# A nanobody against a cold-shock protein

The target is a cold-shock protein from unclassified Candidatus Rokubacteria.

Target sequence, possibly a single domain of the protein: MDGQIKFYDESTAWGIILGDDGGLYVVRGTLRSGPPLQVGDRVVFEPRAAPGGPRAAGVQRVASAEVPPKTKE

Starting nanobody, numbered sequentially along the chain: DVQLVESGGGSVQAGGSLRLSCAASGKTSSISVMGWFRQAPGKEREGVAAGTRIYGILYYADSVKGRFTVSLDNAENTVYLQMNSLKPEDTALYYCAAARNQFIKLSDPKNYDYWGQGTQVTVSS

Predicted structure:
Amino acid sequence: MDGQIKFYDESTAWGIILGDDGGLYVVRGTLRSGPPLQVGDRVVFEPRAAPGGPRAAGVQRVASAEVPPKTKE
Amino acid sequence: DVQLVESGGGSVQAGGSLRLSCAASGKTSSISVMGWFRQAPGKEREGVAAGTRIYGILYYADSVKGRFTVSLDNAENTVYLQMNSLKPEDTALYYCAAARNQFIKLSDPKNYDYWGQGTQVTVSS
């Protein structure tokens, strides 16, 4: 699933993704390489059910420009 | 418990603008999300826009992105919907909704705990 980082606290390695489905997903941890996750980053992730609410697993930054996504289906 | 009161609905010509307001009263400290849904005759109720209070996360349906702006006034327990470039297909009964749980699917009406009575928006060509 694709989404966008809406909140990320580097000191706790905790954040929130707004999925393209309209869902909010908790992300934990840091990327293995590259800059830390930032608000506005486009990401791909696997949704997982967890205690305390939905989580994002396997989060990876999508290499894209800062162009607002506009759906054309 | 919590009461939601919408205002600002009405009739406009295509290309016009309207601003909806929804004030929450009662146990408003329990509200984490406020948002807008709409229902046209013969269609399912659909999510339009929503915002979270703590993290300020904003959601928009694809059909309204770039035309509608949702905003929250946490001090007044009020959510607004600025609707610009209105189209006849925006004609619907617009509902204010609120949820206690912030980690929900913002577009899904089943996740919202409190509902207003709705305000009619009519866009004529």

Every structure and outcome here comes from prediction, and none has been measured.

## Positions in CDR3 and CDR2

The first variant makes the swap N101R in the nanobody's CDR3 loop, and it scores above the starting design. Neither asparagine nor arginine keeps a steady contact with the target, so the contacts do not explain the gain. The variant becomes the working design, the best so far and the base for the next swap.

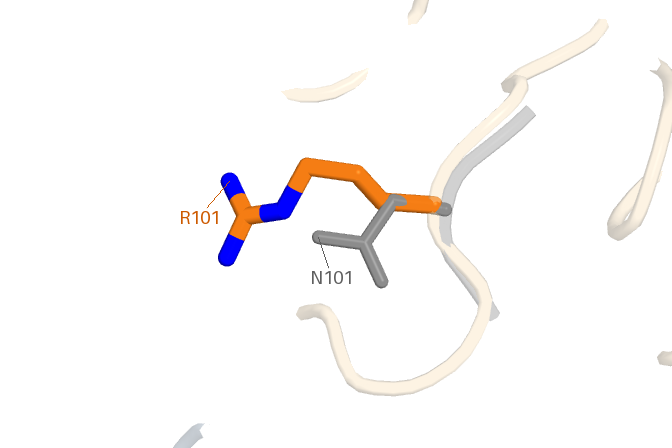
N101R, with no target residue near enough to draw; close-ups show the old side chain in gray, the new one in orange and target residues in blue. Dashes in these pictures mark polar contacts in a single prediction; only those that persist from model to model count as bonds in the text.

L58I, in CDR2, scores below the working design. Leu58 grazes the target's Lys6 and Leu18, whereas isoleucine grazes only Leu18, and the neighboring binder residue Tyr59 loses its packing against Leu18. Isoleucine branches closer to the backbone, which may nudge this stretch of the loop away from the target. Leu58 stays.

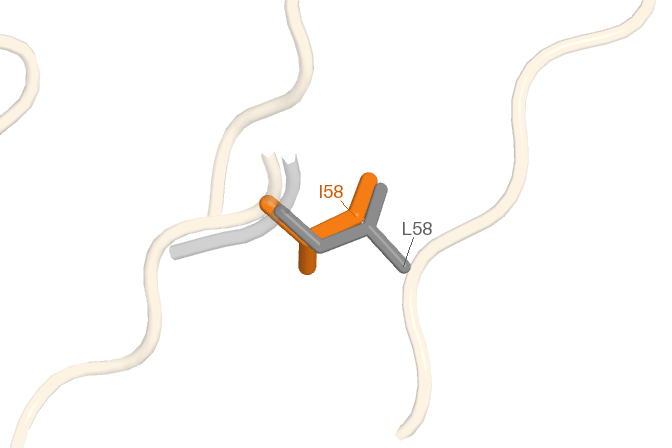
L58I, with no target residue close enough to appear.

## CDR3 beside the target's Asp21 to Leu24

With K105Y in CDR3, the variant scores above the working design. Lys105 lies against the target's Asp21 and Gly23. Tyrosine keeps both contacts and also reaches the target's Pro54, while the binder's Phe103 stops packing on the target's Leu24. Glycine leaves its backbone exposed and proline offers a nonpolar ring, so a flat aromatic side chain plausibly covers this surface better than a flexible, charged one. Tyr105 is carried forward.

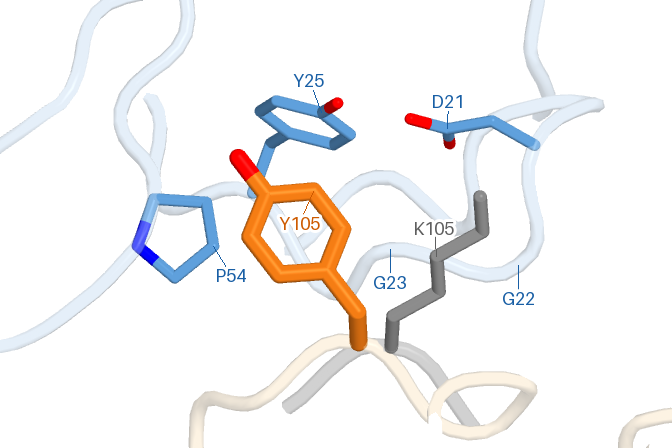
K105Y beside the target's Asp21, Gly22, Gly23, Tyr25 and Pro54.

One position earlier, I104F scores below the working design. Both residues make a backbone-to-backbone hydrogen bond with the target's Leu24, an interaction that does not directly involve the side chain. Elsewhere the binder's Phe103 regains Leu24, and its Tyr105 forms a hydrogen bond to the target's Tyr25. These added contacts leave the decline unexplained, though isoleucine's preference for an extended backbone may suit pairing with a target strand. Ile104 is kept.

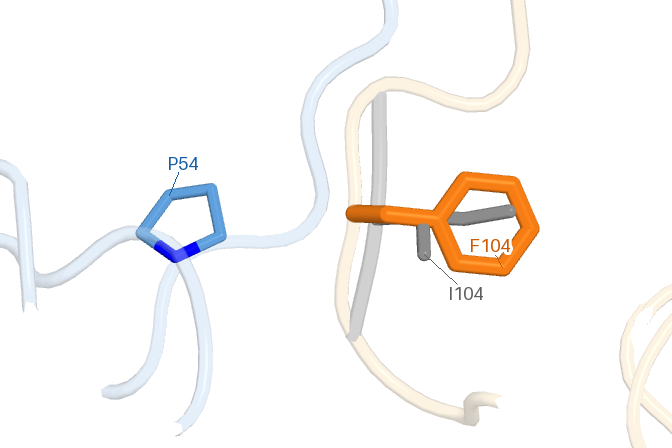
I104F near the target's Pro54.

## The face of the target's sheet and its rim

I57L, a swap between isomers in CDR2, falls far below the working design. Either side chain packs on the target's Lys6, Ile16 and Leu24, all in strands, so the contacts alone give no reason for the drop. The exact shape of isoleucine may matter, either for its fit on this largely nonpolar patch or for the conformation of the loop. Ile57 remains.

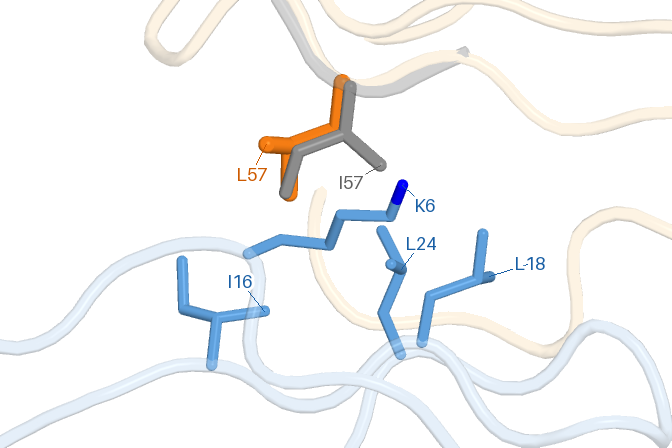
I57L among the target's Lys6, Ile16, Leu18 and Leu24.

In CDR3, F103N scores far below the working design. Phe103 rests on a hydrophobic patch formed by the target's Trp14, Ile16 and Val26. Asparagine loses that packing and only brushes the target's Leu24, Val26, Gly52, Gly53 and Pro54. A short, polar amide probably cannot fill the space or bury the nonpolar surface as the ring does. Phenylalanine is retained.

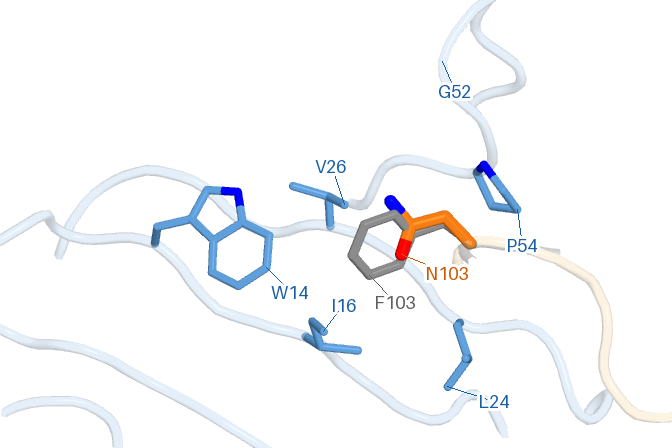
F103N with the target's Trp14, Ile16, Leu24, Val26, Gly52 and Pro54.

Y105R gives a variant that scores far below the working design. Tyrosine covers the target's Asp21, Gly23 and Pro54, whereas arginine packs along Asp21, Gly22 and Gly23 and forms a salt bridge with Asp21. The Pro54 contact is gone, as it was absent with lysine. Charge pairs at a protein surface compete with water, and this one apparently does not make up for the lost ring. Tyr105 stays.

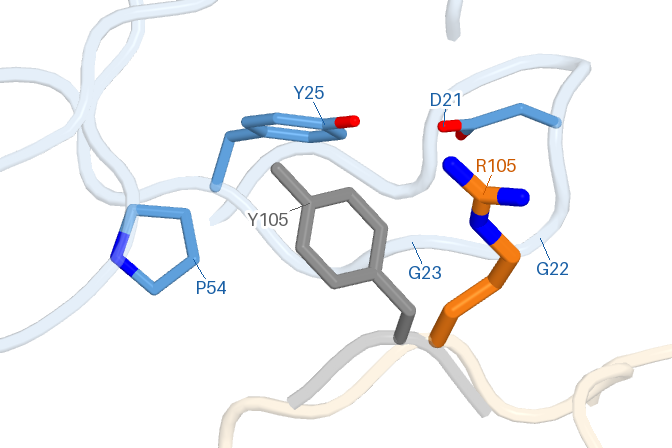
Y105R alongside the target's Asp21, Gly22, Gly23, Tyr25 and Pro54.

Back at position 103, F103E lands far below the working design. Glutamate still packs on the target's Val26 but gives up Trp14 and Ile16. Besides removing hydrophobic contact, the swap puts a carboxylate against a nonpolar surface, where shedding its water is likely to be costly. The swap is dropped.

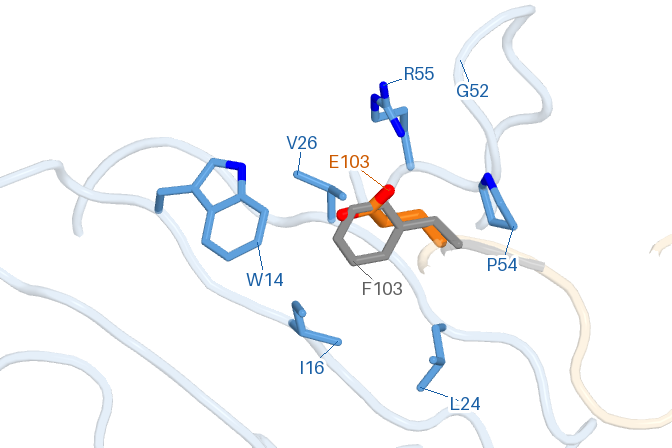
F103E with the target's Trp14, Ile16, Leu24, Val26, Gly52, Pro54 and Arg55.

## Around the target's Asp21 and Leu24

The CDR3 swap S107N scores above the working design. Serine and asparagine both form a hydrogen bond to the backbone of Asp21, which lies in a loop of the target. The longer amide may reach that backbone with better geometry, although the unchanged contact does not establish this. Asn107 joins Arg101 and Tyr105 in the working design.

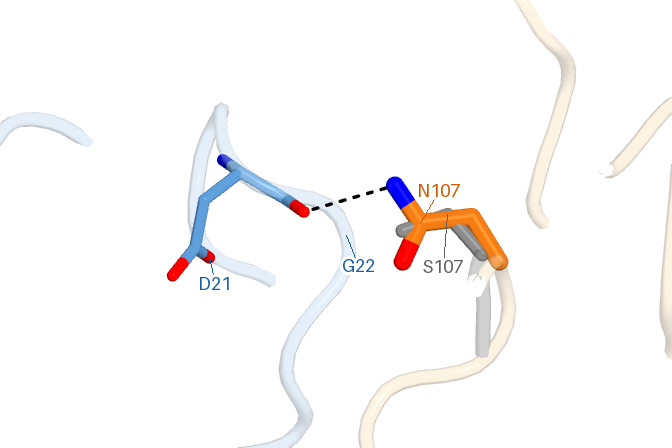
S107N next to the target's Asp21 and Gly22.

T52P, in CDR2, scores far below the working design. Thr52 only skims the target's Leu24, while proline packs against it. The binder's Phe103 also gains Leu24, and its Leu58 settles on Lys6 and Leu24. However, the binder's Ile57 loses its packing on Lys6, Ile16 and Leu24 altogether. Proline restricts the backbone and lacks an amide hydrogen, so it probably reshapes the loop and unseats Ile57. Thr52 is kept.

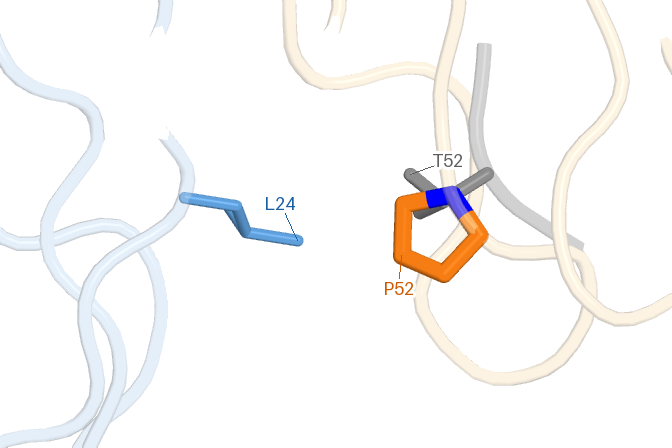
T52P beside the target's Leu24.

Y105R is tried again, now with Asn107 present, and the result is far below the working design. Arginine once more trades the target's Pro54 for Gly22 while staying on Asp21 and Gly23. This time it forms a hydrogen bond to the backbone of Asp21 in place of the salt bridge, and the binder's Phe103 picks up Leu24. Neither kind of polar contact seems to replace a ring that reaches Pro54, and tyrosine remains.

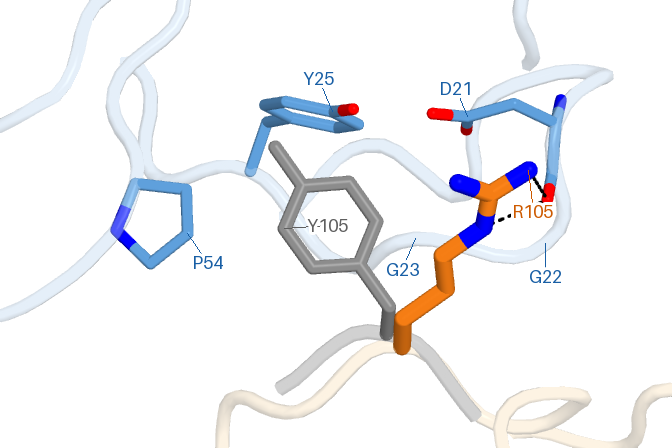
Y105R in the Asn107 design, with the target's Asp21, Gly22, Gly23, Tyr25 and Pro54.

The I57F variant scores far below the working design. Phenylalanine keeps isoleucine's contacts with the target's Lys6, Ile16 and Leu24 and extends to Phe7. The binder's Phe103 gains Leu24, but its Tyr55 loses Ile16, which suggests that the larger ring crowds a neighbor. Together with the leucine result, this points to a need for isoleucine's particular shape beyond hydrophobicity alone. Ile57 stays.

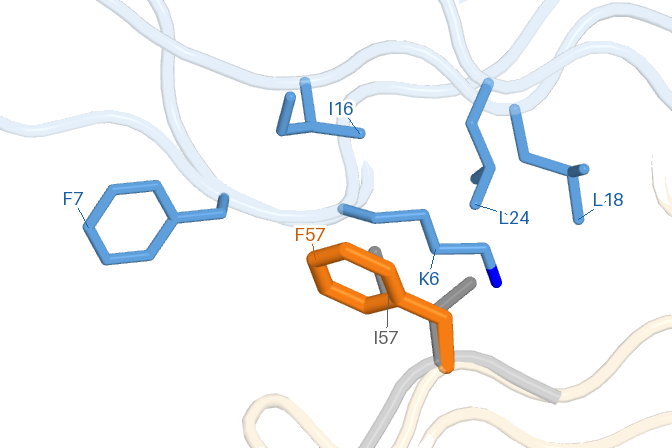
I57F among the target's Lys6, Phe7, Ile16, Leu18 and Leu24.

N107Y puts the variant far below the working design. Tyrosine packs on the target's Asp21 and Gly22 but lacks the hydrogen bond to the Asp21 backbone that both serine and asparagine make. The binder's Tyr105 also loses Asp21, while its Ile57 gains the target's Leu18. A bulky ring here probably sacrifices a useful polar contact and competes with Tyr105 for room. Asn107 is retained.

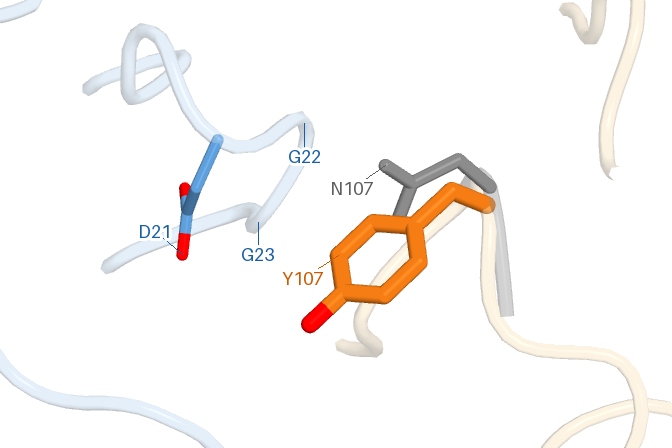
N107Y against the target's Asp21, Gly22 and Gly23.

## The patch around the target's Trp14

F103Y adds only a hydroxyl group, and it scores below the working design. The ring still packs on the target's Trp14, Ile16 and Val26, which may be why the loss is smaller than with asparagine or glutamate. The contacts do not account for the decline itself, but the hydroxyl may be poorly accommodated in these nonpolar surroundings. The swap is not kept.

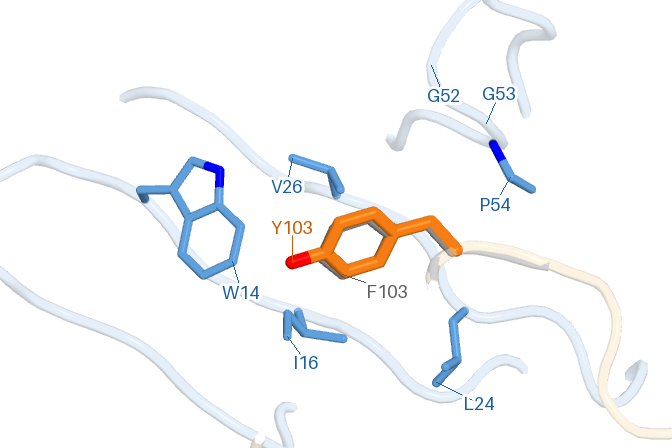
F103Y with the target's Trp14, Ile16, Leu24, Val26, Gly52, Gly53 and Pro54.

F103L also scores below the working design. Leucine packs on the target's Ile16 and Leu24 but no longer on Trp14 or Val26, and the binder's Tyr105 gains a hydrogen bond to the target's Tyr25. Across the swaps at this position, keeping either the ring or the nonpolar character appears to limit the loss, while giving up both costs much more. Phenylalanine has both and stays.

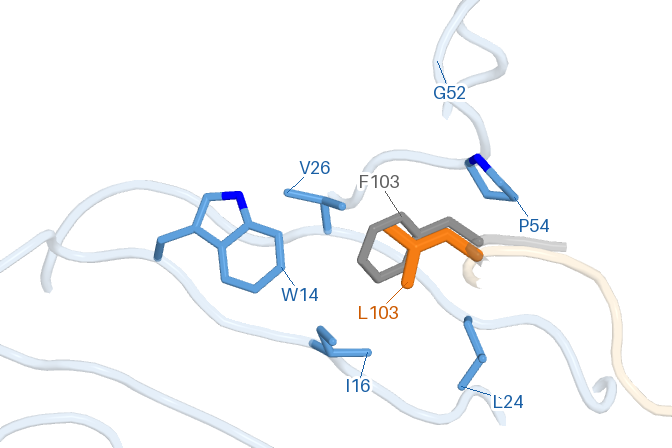
F103L with the target's Trp14, Ile16, Leu24, Val26, Gly52 and Pro54.

In CDR2, Y55E scores below the working design. Tyr55 packs on the target's Phe7, Trp14 and Ile16. Glutamate keeps Phe7 and Ile16 but loses Trp14, and the binder's Phe103 gains Leu24. A negative charge is a poor partner for the electron-rich faces of aromatic rings, which may contribute to the drop. Tyr55 is kept.

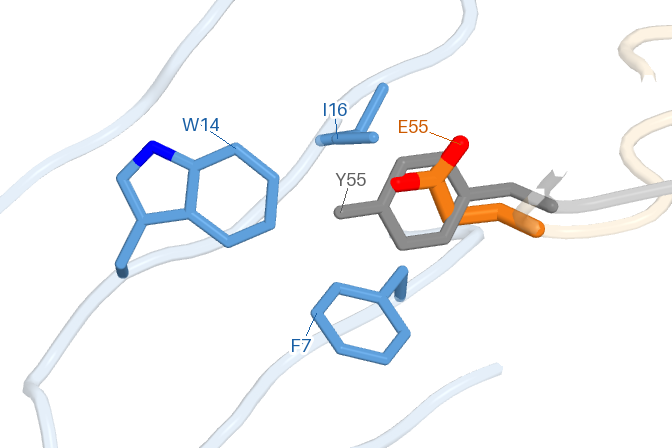
Y55E facing the target's Phe7, Trp14 and Ile16.

Y55R, at the same position, scores about level with the working design. Arginine holds on to the target's Phe7 and Trp14 and lets go of Ile16, while the binder's Phe103 again gains Leu24. Its flat, positively charged guanidinium group can stack on aromatic rings, which could explain why it substitutes for tyrosine when glutamate does not. With no gain, the working design keeps Tyr55.

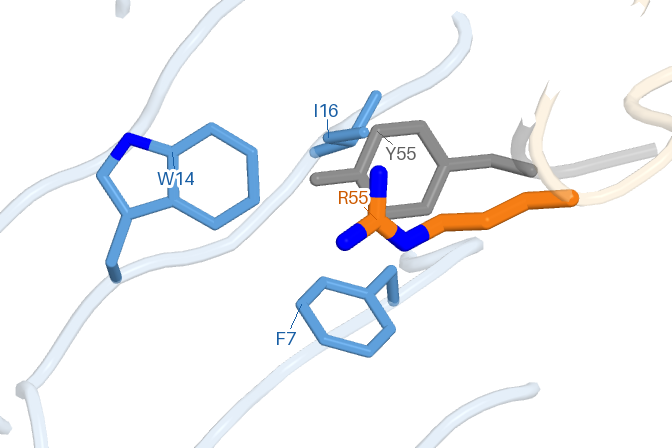
Y55R facing the target's Phe7, Trp14 and Ile16.

Q102G, in CDR3, comes in below the working design. Glutamine and glycine each make only glancing contact with the target's Leu24, so the contacts offer no explanation. Glycine's flexibility may loosen the loop immediately before Phe103. Gln102 remains.

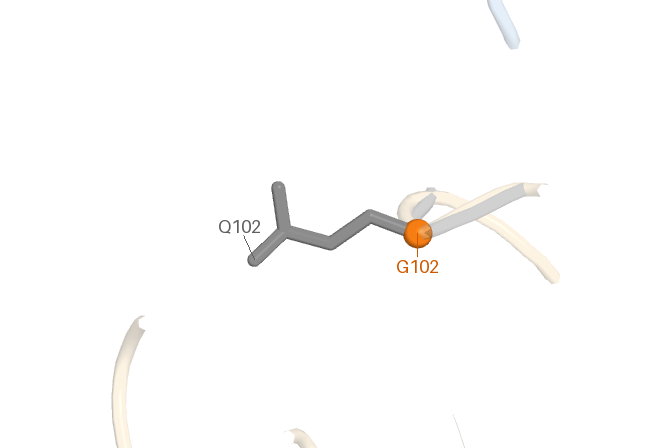
Q102G, with no target residue near enough to show.

## What the target wants from a binder

The best design overall carries N101R, K105Y and S107N. It scores far above the starting nanobody, and its interface is predicted with confidence.

Final sequence: DVQLVESGGGSVQAGGSLRLSCAASGKTSSISVMGWFRQAPGKEREGVAAGTRIYGILYYADSVKGRFTVSLDNAENTVYLQMNSLKPEDTALYYCAAARRQFIYLNDPKNYDYWGQGTQVTVSS

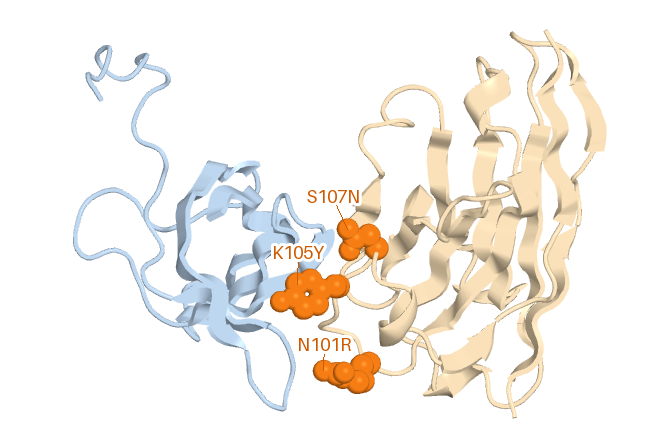
The whole final complex, with the target in pale blue, the binder in pale orange and the side chains that differ from the start as orange spheres.

On the target's sheet, the predictions favor closely fitted hydrophobic side chains. The binder's position 103 does best with phenylalanine on Trp14, Ile16 and Val26, and position 57 with isoleucine on Lys6, Ile16 and Leu24. Position 55 accepts tyrosine or arginine, both able to lie against the target's Phe7 and Trp14.

Along the target's Asp21 to Leu24, the modelled interface rests on backbone hydrogen bonds, from the binder's Ile104 to Leu24 and from its Leu106 to Gly22. Leu106 also packs on Leu24, and the binder's Tyr59 on Gly22, though neither position was varied. The predictions favor tyrosine at 105, reaching the target's Pro54, and a compact polar residue at 107, preferably asparagine, bonded to the Asp21 backbone. Arg101 is favored as well, without any steady target contact.

The predictions argue most strongly against asparagine or glutamate at the binder's position 103, leucine or phenylalanine at 57, arginine at 105, tyrosine at 107 and proline at 52. They also disfavor tyrosine or leucine at 103, glutamate at 55, isoleucine at 58, glycine at 102 and phenylalanine at 104. Extra contacts alone are a poor guide: several variants add packing, a hydrogen bond or a salt bridge and still score below the working design.